A binder at this site has to recognize two kinds of surface at once. The edge of a strand offers backbone groups for hydrogen bonding, while the neighboring helix and loops present nonpolar side chains with charged ones close by. The target is an HMA domain-containing protein from an Acidobacteriota bacterium, and the sequence shown may be just one domain of it.

Target sequence: MTKTQIRFRLKRPLNEELMPRVADAHSIYGIMRVQVAPSGQEIIVDYDASRHMTGDVGATLKRGGLPVELEK

The binder is a nanobody (VHH) of 124 residues.

Starting design: QVQLQESGGGLVQAGGSLRLSCAASEHTSSIKAVGWFRQAPGKEREFVAAILLEINLTYYADSVKGRFTISRDNAKRTQYLQMSSLKPEDTAVYYCAALTSDLFDTPPDSFDYWGQGTQVTVSS

Modelled complex:
């Protein structure tokens, strides 16, 4: 198990529609923790890097309806 | 330092309504979220509802969606939980809470400041 944290920026502001989708990300295999910034502009994901590449996590979030892009 | 005091708990019949209030001892810009949790005897504390204050976004546990409403009067530093269509399984000690941390967990796990709790009992 290799715990890694990635930050994503939301391309649209967090709202009542998106919040349940953020919470659903916690149930995805390999994701350990999902947090949001107080501004509602960032999602912070802790995941098991031995099972996910950075692109895999982002792609999975997008398939779940979250309009994210990787934050440098 | 934030001190929280709940009120409004009590005994109510199933299908009834109840409004909880929580007043804070001080207003501070360091509070990022406010919320309610509950704990039934023999169970772990569980999340009920929260507001992310910067963006005024409400979030509810699935078990209470459509029945409970969280709101806040920032001028009075008071948050409310309006409970309707109450069920016996809603019986618990309800805690108001405040978060000063920079990040909000999903699902919400713990907050930084807690009230003493108020008992809500729903009879069948």
């Amino acid at each position: 198990m290799t715990k890694t944290q990635i930050r994503f920026r939301l391309k649209r502001p967090l709202n009542e529609e998106l919040m349940p989708r953020v919470a659903d990300a916690h149930s995805i295999y390999g994701i350990m923790r999902v947090q949001v910034a107080p501004s509602g502009q960032e999602i912070i994901v802790d995941y098991d890097a031995s099972r996910h590449m950075t692109g895999d996590v982002g792609a999975t979030l997008k398939r779940g309806g979250l309009p994210v892009e990787l934050e440098k | 330092q934030v001190q929280l005091q709940e009120s409004g708990g009590g005994l109510v019949q199933a299908g009834g309504s109840l409004r909880l209030s929580c007043a804070a001892s001080e207003h501070t810009s360091s509070i990022k979220a406010v919320g309610w949790f509950r704990q039934a005897p023999g169970k772990e504390r569980e999340f009920v509802a929260a507001i992310l204050l910067e963006i005024n976004l409400t979030y509810y546990a699935d078990s209470v969606k459509g029945r409970f409403t969280i709101s806040r009067d920032n001028a009075k530093r008071t948050q409310y939980l309006q409970m309707s269509s109450l069920k016996p399984e809603d019986t618990a000690v309800y805690y108001c809470a405040a978060l000063t941390s920079d990040l909000f967990d999903t699902p919400p796990d713990s907050f930084d400041y807690w009230g003493q709790g108020t008992q809500v009992t729903v009879s069948s």

All structures and binding outcomes here are model predictions, and none comes from an experiment. Residues are numbered sequentially along each chain, without an antibody numbering scheme.

At the outset, the binder's CDR2 lies against the target's loops around Leu14 and Pro38 and reaches its helix at Met19. CDR3 follows the target strand from Arg33 to Val36 and also touches the helix at Met19, Val22, Ala23 and His26. Each candidate is compared with the working design, the best one up to that point.

## Tyrosine at 52

The edit L52Y, in CDR2, decreases predicted affinity. The binder's leucine only grazes target Leu14 and Val36, whereas tyrosine reaches target Met19. In CDR3, Phe104 loses Met19 and Thr106 loses target Ala23, although new contacts form with the target's His26, Pro38 and Gly40. The ring seems to disturb its neighbors more than it helps, and leucine stays.

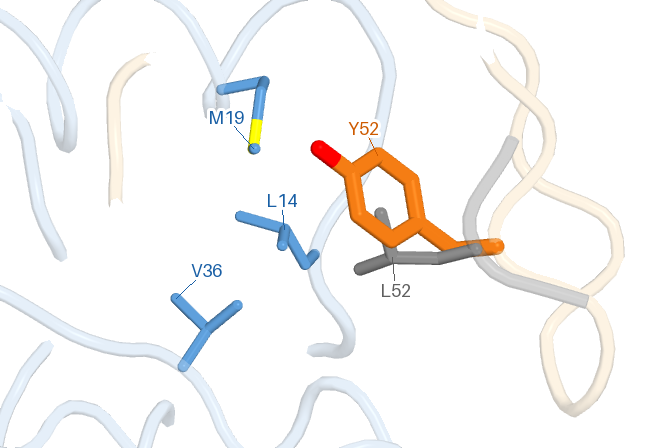
L52Y with target Leu14, Met19 and Val36, showing the old side chain in gray, the new one in orange and the target's residues in blue. Only one of the repeated predictions is pictured each time, with dashes for its possible hydrogen bonds; the text follows the consensus of the predictions, so the two can differ.

## Glutamate at 102

With D102E in CDR3, computed binding is essentially unchanged. Both acids sit at the fringe of the interface, just brushing target Val36, Ala37 and Pro38. The extra methylene finds no new partner, and the working design keeps aspartate.

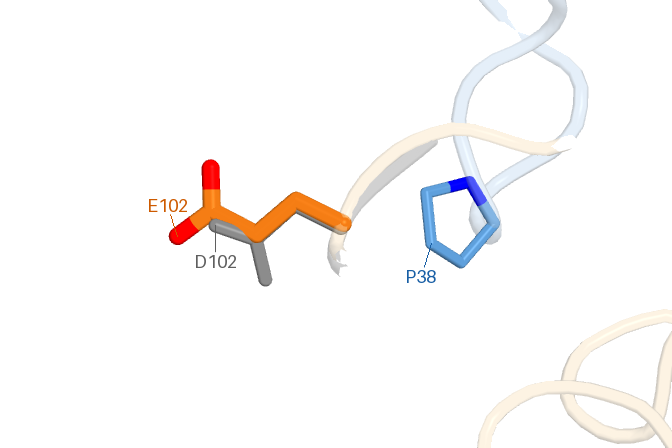
D102E beside target Pro38.

## Tryptophan at 103

The CDR3 edit L103W leaves the candidate about as likely to bind, by the model. Leucine rests on target Gln35, Ala37 and Ile44. Tryptophan keeps these and spreads to Val36, Glu42 and Ile43, while the binder's Thr106 slips off target Ala23. There is evidently room for a large ring, but the wider coverage brings no net benefit, so leucine remains.

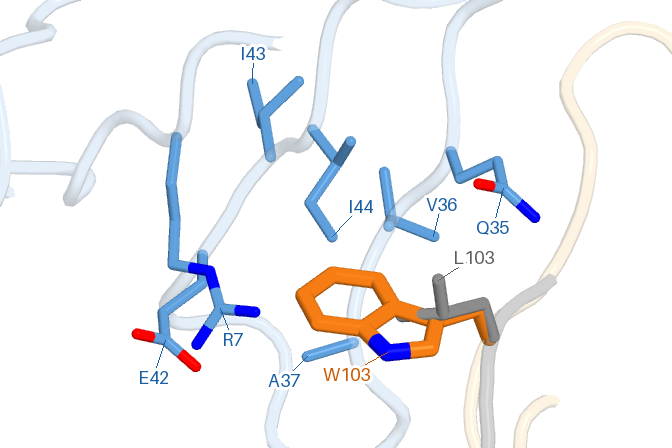
L103W with target Arg7, Gln35, Val36, Ala37, Glu42, Ile43 and Ile44.

## Phenylalanine at 105

D105F, also in CDR3, is expected to reduce affinity. Aspartate forms a salt bridge with target Arg33 and a hydrogen bond with target Gln35. Phenylalanine can supply neither, and the model cannot place this candidate on the target with confidence. The polar pairing probably helps to position the loop, and aspartate is retained.

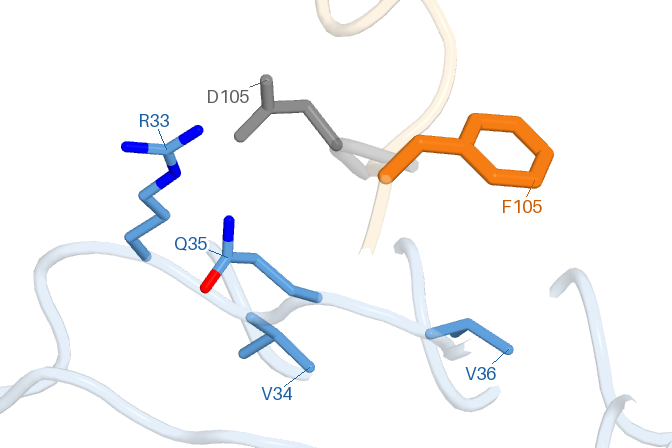
D105F beside target Arg33, Val34, Gln35 and Val36.

## Isoleucine at 106

For T106I in CDR3, predicted affinity increases. Threonine lies against target Val22 and Ala23 and makes two kinds of hydrogen bond to the backbone of target Val34, one of them through its own backbone. Isoleucine keeps that backbone pairing and extends the packing to target Met19 and Val36, while the binder's Phe104 lets go of Met19.

Both side chains are beta-branched, but isoleucine carries an ethyl group in place of the hydroxyl. Filling the nonpolar space between helix and strand appears to be worth more than the lost hydrogen bond. The edit joins the working design.

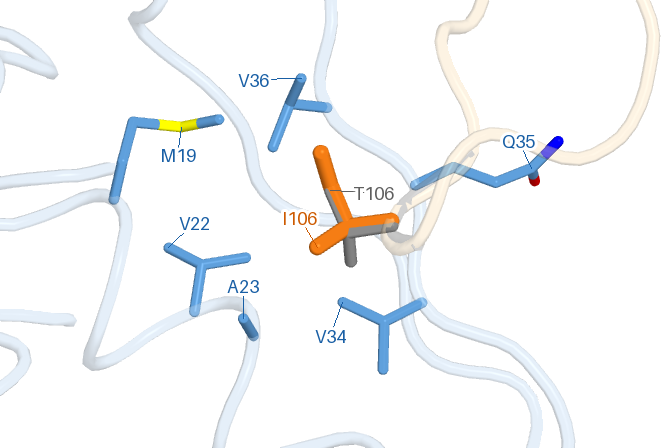
T106I among target Met19, Val22, Ala23, Val34, Gln35 and Val36.

## Leucine at 104

The nearby CDR3 edit F104L brings a predicted gain. Phenylalanine and leucine both pack against target Val36 and pair with it backbone to backbone, so the contacts do not explain the difference. Possibly the smaller side chain fits more easily near the binder's new Ile106. The working design now carries both T106I and F104L.

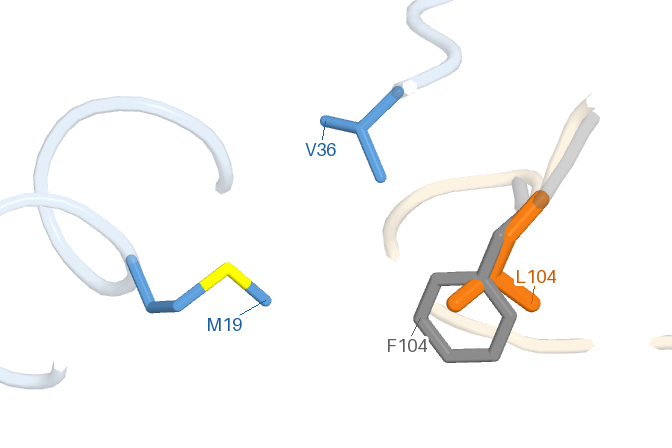
F104L with target Met19 and Val36.

## Tryptophan at 106

Computed binding goes down with I106W. In the current working design, isoleucine touches target Val22, Ala23 and Val36. Tryptophan trades Val36 for Met19, preserves the backbone pairing with target Val34 and adds a backbone hydrogen bond to target His26. The binder's Asp105 also recovers a hydrogen bond to target Gln35 that the working design lacks. Despite these additions, the flat indole probably fits the space less well than a compact aliphatic group, and isoleucine stays.

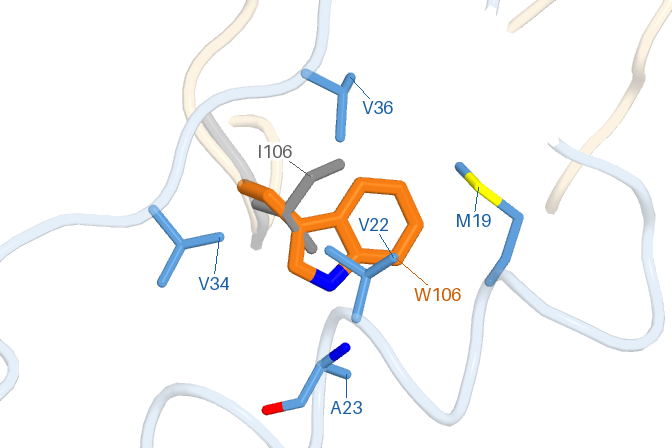
I106W among target Met19, Val22, Ala23, Val34 and Val36.

## Tyrosine at 104

L104Y makes the candidate much less likely to bind, by the model. Tyrosine keeps leucine's packing and backbone hydrogen bond with target Val36 and adds target Met19, while the binder's Glu54 gains target Pro38. These contacts give no clear reason for the drop. Since phenylalanine also trails leucine, a ring may crowd this spot, and a hydroxyl could be costly to bury. Leucine is kept.

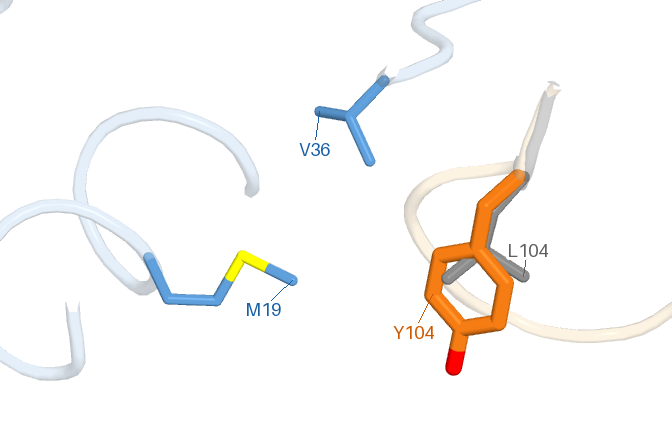
L104Y with target Met19 and Val36.

## Phenylalanine at 59

In CDR2, Y59F has no appreciable effect on predicted affinity. Either ring lies against target Met19, a typical pairing of an aromatic group with methionine. The hydroxyl appears dispensable, but removing it offers no advantage, so tyrosine remains.

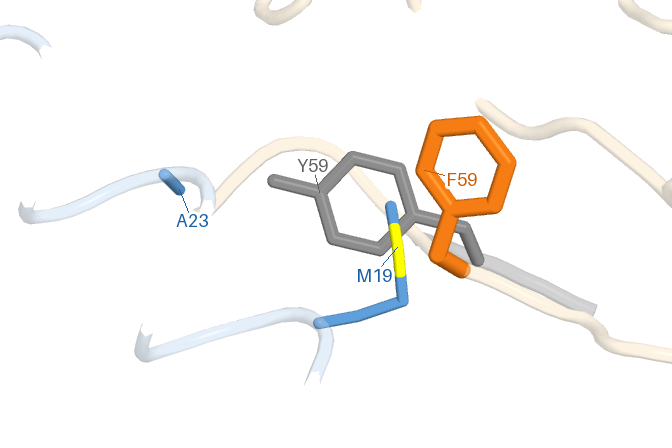
Y59F with target Met19 and Ala23.

## Lysine at 106

A large predicted loss follows I106K. Isoleucine nestles among target Val22, Ala23 and Val36, whereas the lysine candidate has no reliable pose from which to read contacts. Lysine would have to shed water from its charged amine to enter this nonpolar space, a plausible cause of the loss. The edit is discarded.

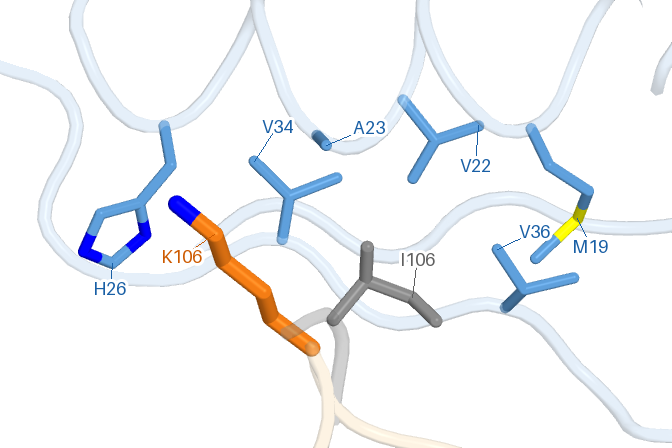
I106K with target Met19, Val22, Ala23, His26, Val34 and Val36.

## Glutamate at 57

With the CDR2 edit L57E, predicted affinity decreases. Leucine spans target Leu14, Asn15, Glu16 and Met19. Glutamate still touches Asn15 and hydrogen bonds to the backbone of Glu16, but it gives up both hydrophobic partners. The new bond apparently cannot pay for that packing, and an acid near target Glu16 may add repulsion. Leucine holds its place.

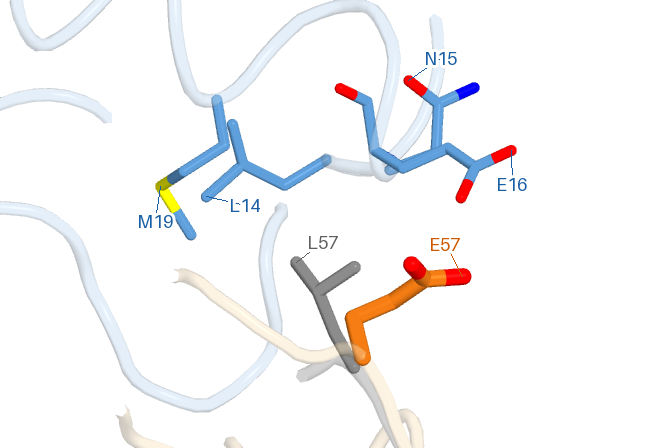
L57E with target Leu14, Asn15, Glu16 and Met19.

## Isoleucine at 107

P107I, in CDR3, is expected to reduce affinity sharply. Proline rests against target His26, while isoleucine makes no lasting contact with the target. The binder's Glu54 picks up target Pro38, but its Ile106 loses the backbone hydrogen bond to target Val34. Proline's ring restricts the backbone, so it may hold the preceding residue in position for strand pairing. Proline is retained.

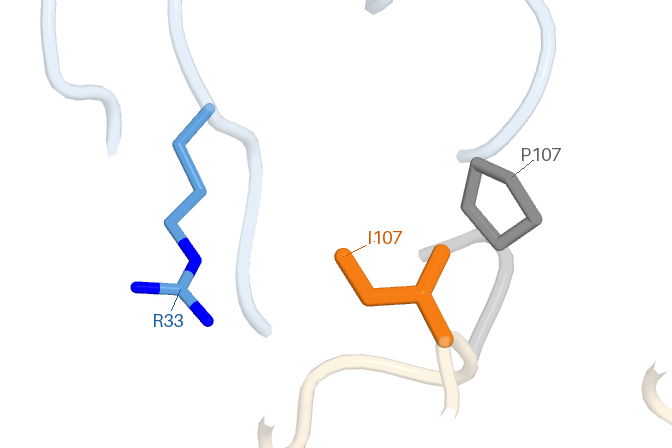
P107I with target Arg33, the old binder superimposed on the new pose.

## Tryptophan at 52

Computed binding falls steeply with L52W in CDR2. By now the binder's Leu52 packs against target Pro38. Tryptophan reaches that residue along with target Leu14, Met19, Val36 and Ala37, and the binder's Glu54 also meets Pro38. However, Leu104 in CDR3 loses its packing on Val36. As with tyrosine, a bulky ring here seems to compete with residue 104 for space, and the edit is dropped.

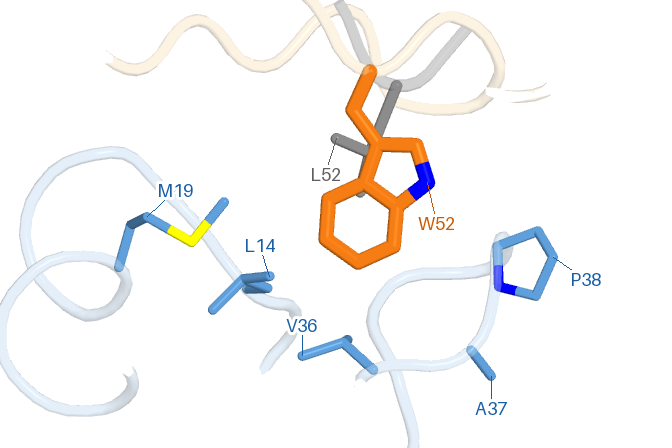
L52W with target Leu14, Met19, Val36, Ala37 and Pro38.

## Isoleucine at 52

L52I produces neither a predicted gain nor a loss. Isoleucine touches target Pro38 just as leucine does, and the binder's Glu54 gains a contact there too. Different branching seems acceptable when size and hydrophobicity are preserved. The working design keeps leucine.

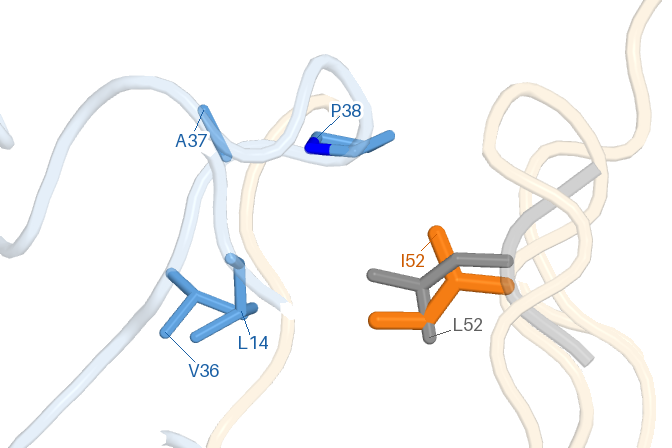
L52I with target Leu14, Val36, Ala37 and Pro38.

## Lysine at 58

After T58K in CDR2, predicted affinity holds roughly steady. Threonine hydrogen bonds to target Glu16, whereas lysine hardly meets it and forms no salt bridge despite the opposite charge. The hydrogen bond may contribute little, or a loose electrostatic attraction may make up for it. Threonine stays.

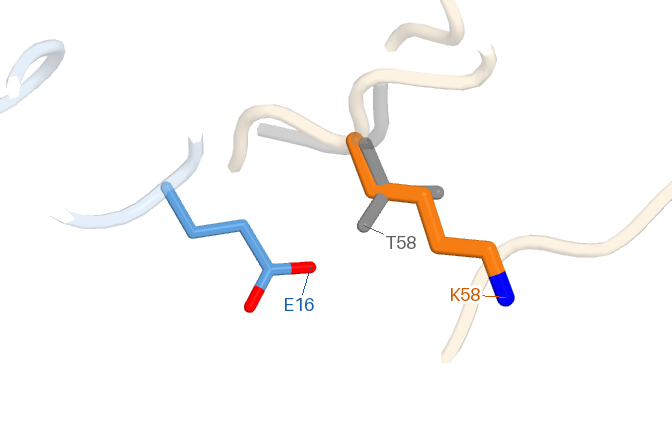
T58K beside target Glu16.

## Glutamate at 104

By the model, the candidate with L104E in CDR3 is far less likely to bind. Leucine provides both packing and a backbone hydrogen bond at target Val36, and with glutamate no dependable arrangement of the complex emerges. Burying a carboxylate against valine, just where the backbones pair, is probably too costly. The edit is not kept.

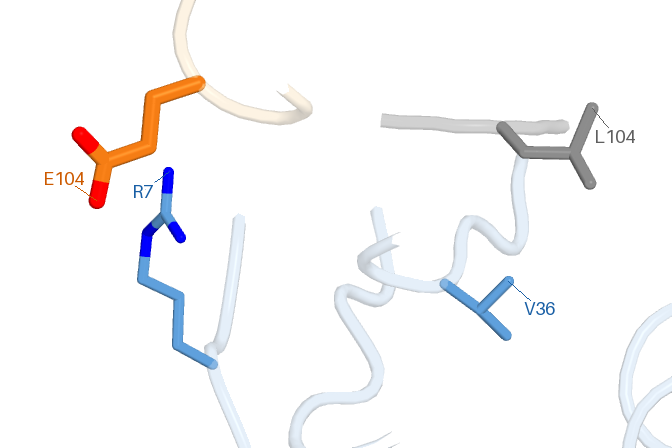
L104E with target Arg7 and Val36, the variant superimposed on the earlier design's pose.

## Alanine at 52

L52A in CDR2 causes a large predicted loss. Leucine packs against target Pro38, which alanine's methyl group scarcely reaches, so the edit probably leaves a gap. Taken with the tyrosine, tryptophan and isoleucine results, this suggests a space suited to a medium aliphatic side chain. Leucine remains.

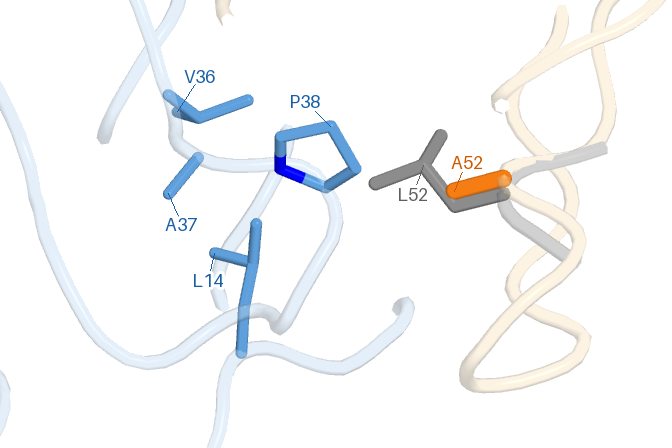
L52A with target Leu14, Val36, Ala37 and Pro38.

## What the predictions favor

The best design overall is the starting nanobody with T106I and F104L. It is much more likely to bind than the start, by the model, and its interface is predicted with confidence.

Final design: QVQLQESGGGLVQAGGSLRLSCAASEHTSSIKAVGWFRQAPGKEREFVAAILLEINLTYYADSVKGRFTISRDNAKRTQYLQMSSLKPEDTAVYYCAALTSDLLDIPPDSFDYWGQGTQVTVSS

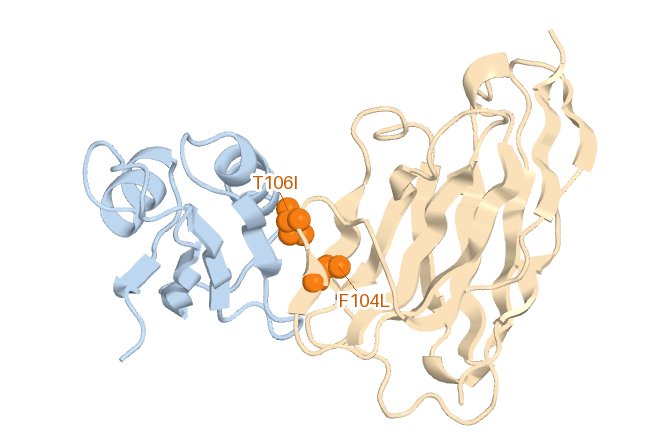
The whole final complex, with the target in pale blue, the binder in pale orange and the side chains that differ from the start as orange spheres.

The predictions favor a CDR3 that pairs its backbone with the target strand, binder residue 104 with Val36 and 106 with Val34. Both positions do best with branched aliphatic side chains: leucine at 104 against target Val36, and isoleucine at 106 among target Val22, Ala23 and Val36. The binder's Asp105 supplies the charge opposite target Arg33, and its Pro107 meets target His26 and probably shapes the loop.

In CDR2, the model prefers leucine or isoleucine at 52, next to target Pro38, and the hydrophobic Leu57 across target Leu14 and Met19. Either tyrosine or phenylalanine serves at 59. Binder positions 58, 102 and 103 each tolerate the one replacement tried, without benefit.

The changes to avoid, on these predictions, are charges at 57, 104 or 106, aromatic rings at 52, 104 or 106, a side chain as small as alanine at 52, and loss of the acid at 105 or the proline at 107. Larger side chains often touch more of this target without raising computed affinity, so the model appears to favor a close fit that leaves neighboring contacts intact.